# Replacements in an antibody Fv against a Treponema HPt domain protein

The target was an HPt domain-containing protein from Treponema. Its site was mostly helical, with a hydrophobic patch, an acidic loop and a basic stretch of helix.

Target: MYLDKAAAMELVDGDMEIYMSLLETFIEAYEKDEAEIDRLKVLLNASAEAVLSDDVLRENVRKTAHKIKGSSYTVGANILGDSAKNIEKFLVEPSNIKSPANIELLDGFLAKFKENYANTLKEMKAVIA

Starting Fv: VH: QVQLVQSGAEVKKPGASVKVSCKAFGYNFLRYRIHWVRQAPGQGLEWVGWINPKNGKTNYAQKFQGRVTMTRDTSISTAYMELSRLRSDDTAVYYCARFDWFYNPFDIWGQGTMVTVSS VL: DIQMTQSPSSVSASVGDRVTIACRASESVRDFLNWYQQRPGKAPQLLIYAIEDLASGVPSRFSGSGSGTDFTLTINSLQPEDFATYYCQQSFKKRSTFGGGTKLEIK

Predicted complex (target, then binder):
Amino acid sequence: MYLDKAAAMELVDGDMEIYMSLLETFIEAYEKDEAEIDRLKVLLNASAEAVLSDDVLRENVRKTAHKIKGSSYTVGANILGDSAKNIEKFLVEPSNIKSPANIELLDGFLAKFKENYANTLKEMKAVIA
Amino acid sequence: QVQLVQSGAEVKKPGASVKVSCKAFGYNFLRYRIHWVRQAPGQGLEWVGWINPKNGKTNYAQKFQGRVTMTRDTSISTAYMELSRLRSDDTAVYYCARFDWFYNPFDIWGQGTMVTVSS
Amino acid sequence: DIQMTQSPSSVSASVGDRVTIACRASESVRDFLNWYQQRPGKAPQLLIYAIEDLASGVPSRFSGSGSGTDFTLTINSLQPEDFATYYCQQSFKKRSTFGGGTKLEIK
Repeated sequence: MYLDKAAAMELVDGDMEIYMSLLETFIEAYEKDEAEIDRLKVLLNASAEAVLSDDVLRENVRKTAHKIKGSSYTVGANILGDSAKNIEKFLVEPSNIKSPANIELLDGFLAKFKENYANTLKEMKAVIA
Repeated sequence: QVQLVQSGAEVKKPGASVKVSCKAFGYNFLRYRIHWVRQAPGQGLEWVGWINPKNGKTNYAQKFQGRVTMTRDTSISTAYMELSRLRSDDTAVYYCARFDWFYNPFDIWGQGTMVTVSS
Repeated sequence: DIQMTQSPSSVSASVGDRVTIACRASESVRDFLNWYQQRPGKAPQLLIYAIEDLASGVPSRFSGSGSGTDFTLTINSLQPEDFATYYCQQSFKKRSTFGGGTKLEIK
């Protein structure tokens, strides 16, 4: 399950209306806020090769991963949050950046995040439908 | 405009109680927790507790358990904090603050209410 | 409750200086680490949330960093209005806690 409803209900004191509002806020940030959409698209379309060779792109991807990690945990989307965390932690470690052997590992993290994002959004929309 | 407006300063004797109000403007009062934070003169910020205005649930810091009661009146968008059996070290400015469920910061603060407890 | 330890308790600095303030949590607070600025006689104001995200209207000379238990607020090129007290706060658990504060004074 991409949404942990039990953890989410503890977070909002059992208030389903507040929880649905948080899910709506998450969806709107990444589907209606142009700046957030642009940053998310950069992350979703990133390749490890591009990210490792371009310092500006890399920092933008790291910042985006950091932000969506936090927003994911806030709504009980821990699987998505953990996949964003993996990208963020990878990109903050200088030894990872300088090792071309790590291209495949980072590509895996990016692919897993993309899959988890799609599935998490599908579950969020089903909850508020 | 979004704001929290608190009741005026209070002077109390030891052993008395005080009730501070916090009225919300410009947003849906039921959608956000209200937290209470106090600050003794020259000291740091100390969390007192919170109330969920929609359902009335509360959570208090252990130090205040048994002496603090937080309530609200949803018809006038107002939260209250009552502290009983006052003593001199309860002298502080008491703030209410709105809790943003998303990312969990205190994004709007009241102006503060000075409570002085003196013999 | 999670204890928050700030250091230093006070700093003297000049306009234009770079200042760093540390905050350490007794256990992980994940991303739920916030910073507040309080000017003398005023209520605290939200400065930074989620470790590094600036609140609305906060100048870019402020930045936050860290992870898990160790966090830093950095102020680049101090301005006269930055002389205030700064508090870190964890909002991860049901019971929030604040650091002891760091008073930034003009040298």

Numbering runs sequentially along each chain. HC and LC mark the binder's heavy and light chains, and unprefixed residues are the target's. All structures and binding effects were computed, not measured, and may be mistaken. Each design was compared with the reference, the best design up to that point.

## HC Y103→F / LC F32→L

HC Y103 hydrogen-bonded to the K67 backbone and rested on G70 and S71, while LC F32 grazed T74. Predicted binding deteriorated versus the starting reference. HC F103 kept the packing but lacked the hydroxyl for the hydrogen bond, a plausible cost. LC L32 made no lasting contact.

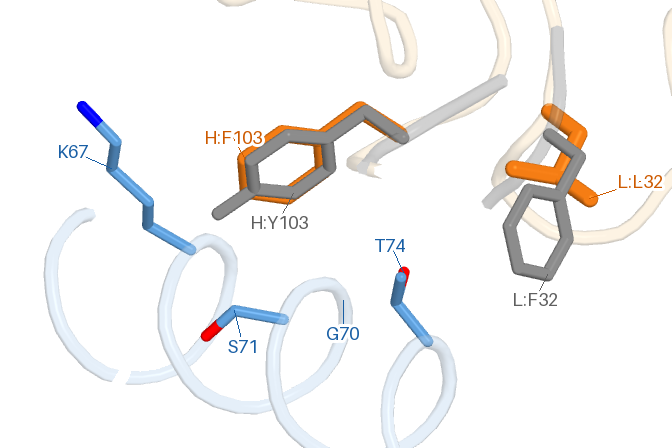
HC Y103→F / LC F32→L near K67, G70, S71 and T74, with old side chains gray, new ones orange and target residues blue. The close-ups each come from a single predicted structure, whose polar contacts are dashed; the text goes by what most predictions agree on, which may be fewer bonds.

## HC R31→S / LC E52→D

HC R31 hydrogen-bonded to S21, and LC E52 formed a salt bridge with R62 and lay against H66. With both replaced, the computed verdict was severe impairment. The complex could not be placed reliably, so lost reach from the shorter side chains was only a guess.

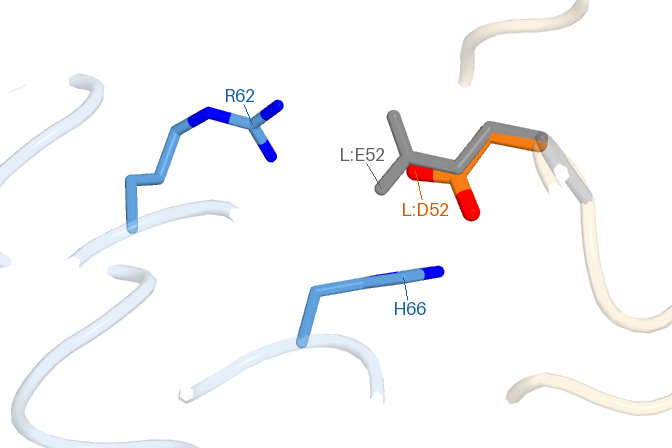
LC E52→D near R62 and H66, with the variant laid onto the earlier pose.

## HC R31→L / HC W101→Y

HC R31 bonded to S21, and HC W101 covered L11, V12, D13, I18 and L22. In the modelled complex, this variant bound more favorably and became the reference.

HC L31 settled against E17, I18 and S21. HC Y101 kept the hydrophobic contacts but left D13, which gained a salt bridge to HC K57. Leucine probably suited the nonpolar surface around I18, and the smaller ring may have freed D13.

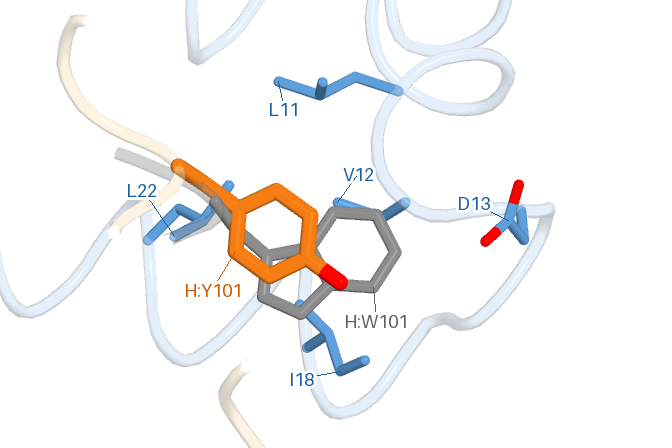
HC W101→Y among L11, V12, D13, I18 and L22.

## HC K54→R / HC Y101→M / HC F102→L

HC K54 paired with D15 and E17, HC Y101 covered the hydrophobic patch, and HC F102 touched L22, T25, S71, T74 and V75. The variant was a weaker predicted binder than the reference.

HC R54 lost the E17 salt bridge, HC M101 lost L11 and I18, and HC L102 traded L22 and V75 for a backbone hydrogen bond to T74. Any of these losses could have contributed.

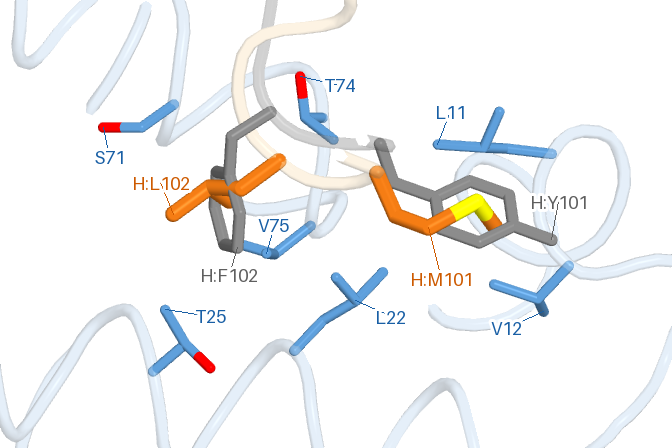
HC Y101→M / HC F102→L near L11, V12, L22, T25, S71, T74 and V75.

## HC Y103→D / LC D31→Q

HC Y103 hydrogen-bonded to K67 and S71, while LC D31 paired with K69 and touched H66. The replacements badly compromised predicted affinity. Both new residues merely brushed the helix, suggesting that it preferred the ring, the acid facing K69, or both.

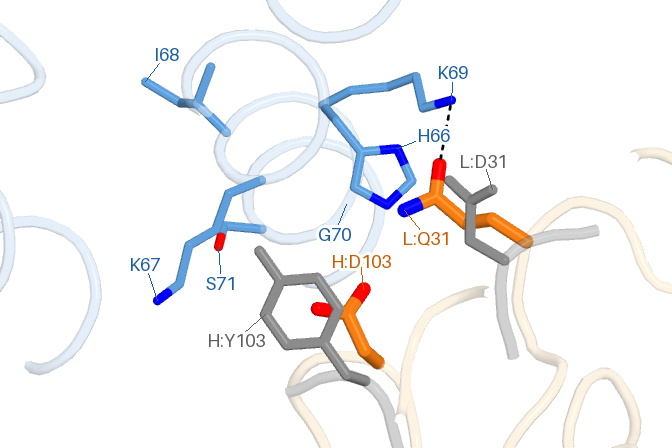
HC Y103→D / LC D31→Q along H66 to S71.

## HC K54→N / HC Y101→V

HC K54 bridged D15 and E17, and HC Y101 lay on L11, V12, I18 and L22. With the replacements in place, predicted binding fell sharply. No dependable pose emerged, so contacts could not show whether losing the charge or the ring mattered more.

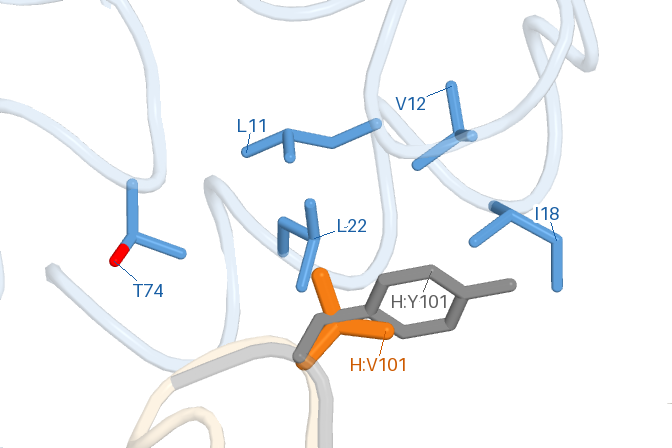
HC Y101→V near L11, V12, I18, L22 and T74.

## HC F102→L / HC N104→Q / LC D53→N

HC F102 touched L22, T25, S71, T74 and V75, HC N104 had no steady partner, and LC D53 skimmed H66 and K67. Predicted binding improved, making this the reference.

HC L102 sat on T25, S71 and T74, with a backbone hydrogen bond to T74. HC Q104 grazed L11 and T74, while LC N53 and LC Y49 packed against K67. Closer packing there may have helped. The same leucine had appeared in a weaker design, so its own contribution was unclear.

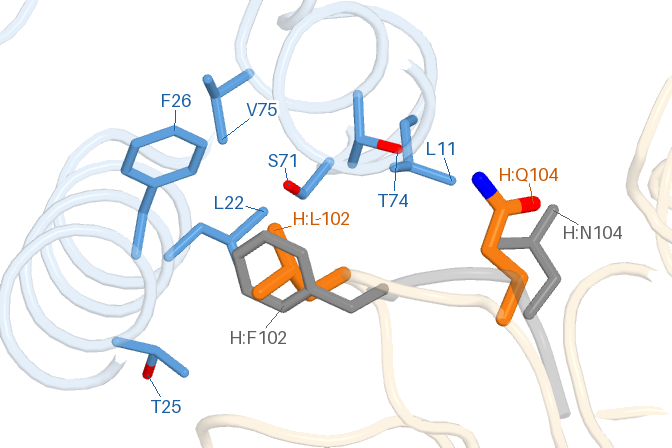
HC F102→L / HC N104→Q near L11, L22, T25, F26, S71, T74 and V75.

## HC L30→T / LC R30→D

HC L30 just reached I18, and LC R30 had no stable contact. The computed verdict on replacing them was essentially no change, and the reference stayed. The new residues were equally peripheral, which probably explained why even a charge reversal was tolerated.

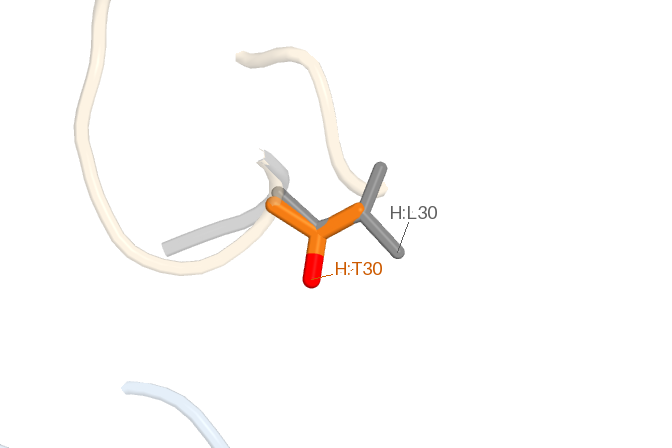
HC L30→T, with no target residue near enough to draw.

## HC L102→F / LC D31→Y

HC L102 touched T25, S71 and T74, and LC D31 paired with K69. In the modelled complex, the variant bound far less favorably. HC F102 added L22, F26 and V75, while LC Y31 lay on G70 and Y73. Earlier references had carried that phenylalanine, so the lost K69 salt bridge seemed the likelier cause.

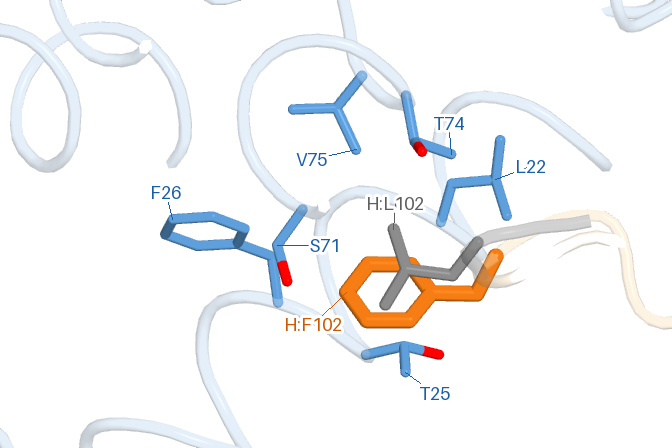
HC L102→F among L22, T25, F26, S71, T74 and V75.

## HC L31→R / HC K57→N / LC D31→Q

HC L31 rested on E17 and I18, HC K57 paired with D13, and LC D31 with K69. This variant was a much weaker predicted binder.

The pose shifted, and HC R31 reached E28. Both old salt bridges disappeared, and HC R33 and HC N52 also released D13. Removing charge anchors from two parts of the site may have let the binder slide.

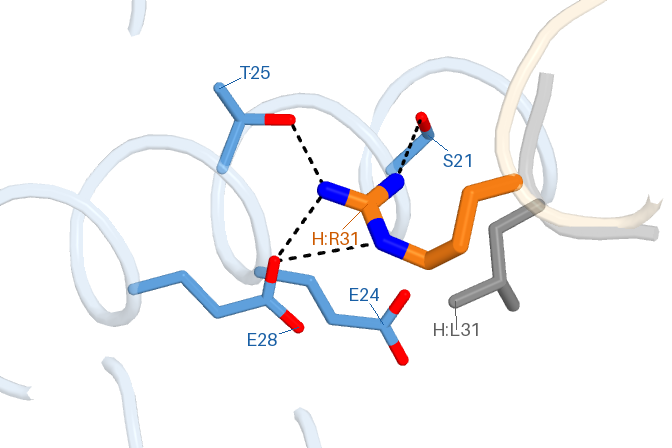
HC L31→R near S21, E24, T25 and E28, with the old binder laid onto the new pose.

## HC K54→S / HC Y103→D

HC K54 bridged D15 and E17, and HC Y103 leaned on K67 and S71. The replacements heavily compromised predicted affinity. HC S54 offered only a hydrogen bond to D15, and HC D103 scarcely met S71. Small polar residues apparently could not replace the charge pairing and ring packing.

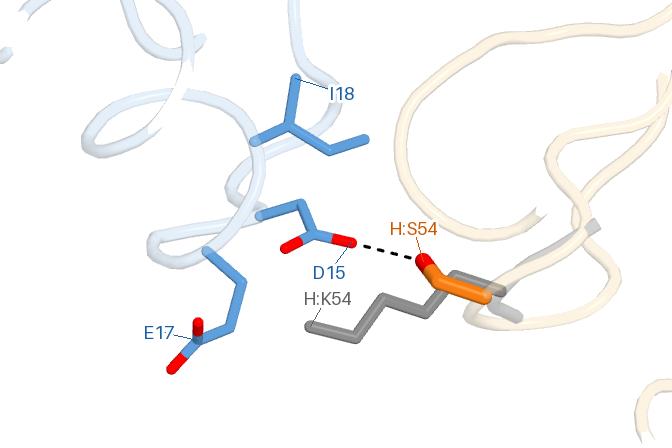
HC K54→S beside D15, E17 and I18.

## HC L30→I / HC P105→N

HC L30 grazed I18, and HC P105 had no regular target contact. With both replaced, predicted binding rose, and the design became the reference.

HC I30 only brushed E17 and I18, and HC N105 stayed unengaged. However, HC L102 gained F26, and HC Q104 took over from it in hydrogen-bonding to T74. Removing proline may have let the loop resettle, as the new residues' own contacts explained little.

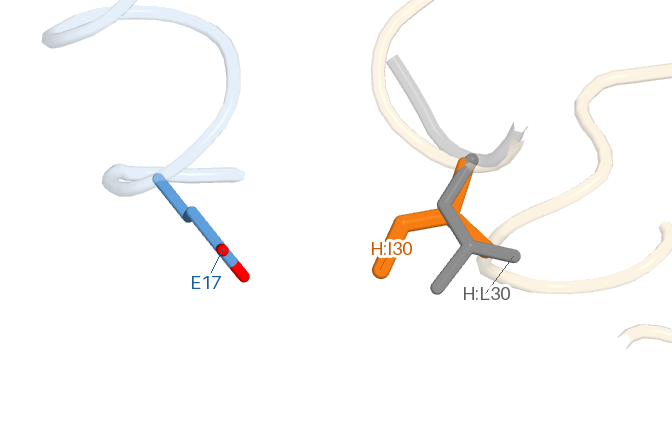
HC L30→I near E17.

## HC R33→L / LC N53→D

HC R33 held the L11 backbone and paired with D13, while LC N53 lay against K67. The computed verdict was impairment. HC L33 lost both interactions, whereas LC D53 still touched K67. Leucine's inability to complement the acidic loop was a likely contributor.

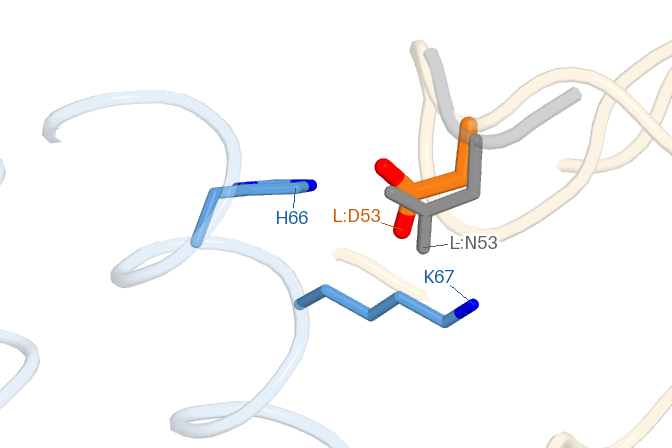
LC N53→D beside H66 and K67.

## HC L31→K / LC N53→D

HC L31 contacted E17 and I18, and LC N53 contacted K67. The modelled variant bound less favorably than the reference. HC K31 turned to hydrogen-bond with S21, and LC D53 touched K67 without a salt bridge. Lost I18 packing may have mattered, although the shared LC replacement could have weakened both this design and the previous one.

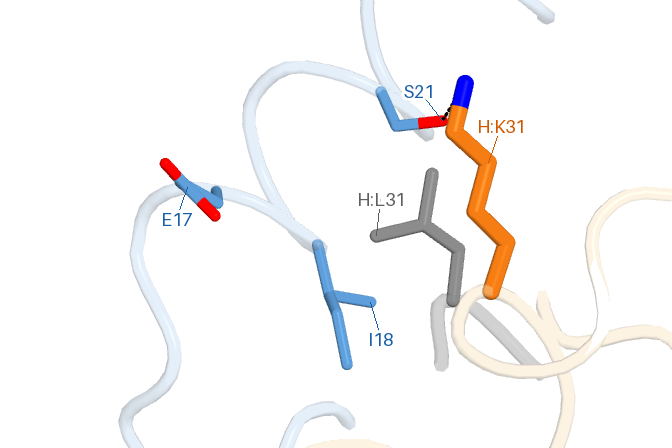
HC L31→K near E17, I18 and S21.

## HC N28→Y / HC Y101→T

HC N28 had no steady partner, and HC Y101 covered L11, V12, I18 and L22. The replacements largely spared predicted affinity, and the reference was retained.

HC Y28 remained unengaged, while HC T101 kept L11 and L22. A ring therefore seemed dispensable here, pointing toward HC K54 in the weaker designs that had changed both it and HC Y101.

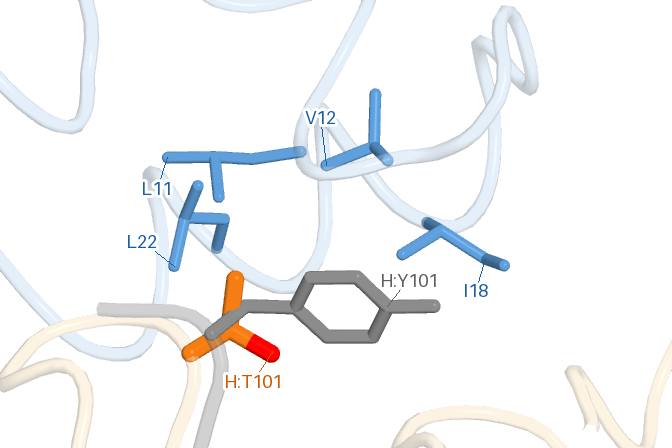
HC Y101→T among L11, V12, I18 and L22.

## The final design

The best design carried HC L30→I / HC R31→L / HC W101→Y / HC F102→L / HC N104→Q / HC P105→N / LC D53→N. It was predicted to bind far better than the start, with a confidently modelled interface.

Final Fv: VH: QVQLVQSGAEVKKPGASVKVSCKAFGYNFILYRIHWVRQAPGQGLEWVGWINPKNGKTNYAQKFQGRVTMTRDTSISTAYMELSRLRSDDTAVYYCARFDYLYQNFDIWGQGTMVTVSS VL: DIQMTQSPSSVSASVGDRVTIACRASESVRDFLNWYQQRPGKAPQLLIYAIENLASGVPSRFSGSGSGTDFTLTINSLQPEDFATYYCQQSFKKRSTFGGGTKLEIK

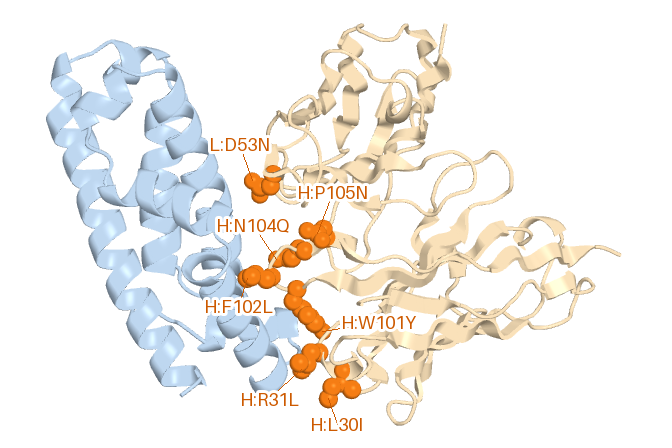
The final complex, with the target pale blue, the binder pale orange and side chains differing from the start as orange spheres.

## What the predictions favored

Replacements always came in groups, so preferences at single positions remained inferences.

The clearest preference was complementary charge. HC R33, HC K57 and LC K94 met D13, supported by a hydrogen bond from HC N52, and HC K54 bridged D15 and E17. On the basic helix, LC D31 paired with K69 and LC E52 with R62.

Elsewhere, the predictions favored uncharged packing: leucine at HC 31 against I18, tyrosine or threonine at HC 101 against L11 and L22, leucine at HC 102 against T25 and F26, and asparagine at LC 53 against K67. Glutamine at HC 104 and asparagine at HC 105 also accompanied gains.

The changes to avoid were replacing HC K54, LC D31 or HC Y103, each of which always accompanied weaker predicted binding, although HC Y103 was not among the final design's main contacts. The predictions also disfavored a basic residue at HC 31 and the loss of D13's positive partners.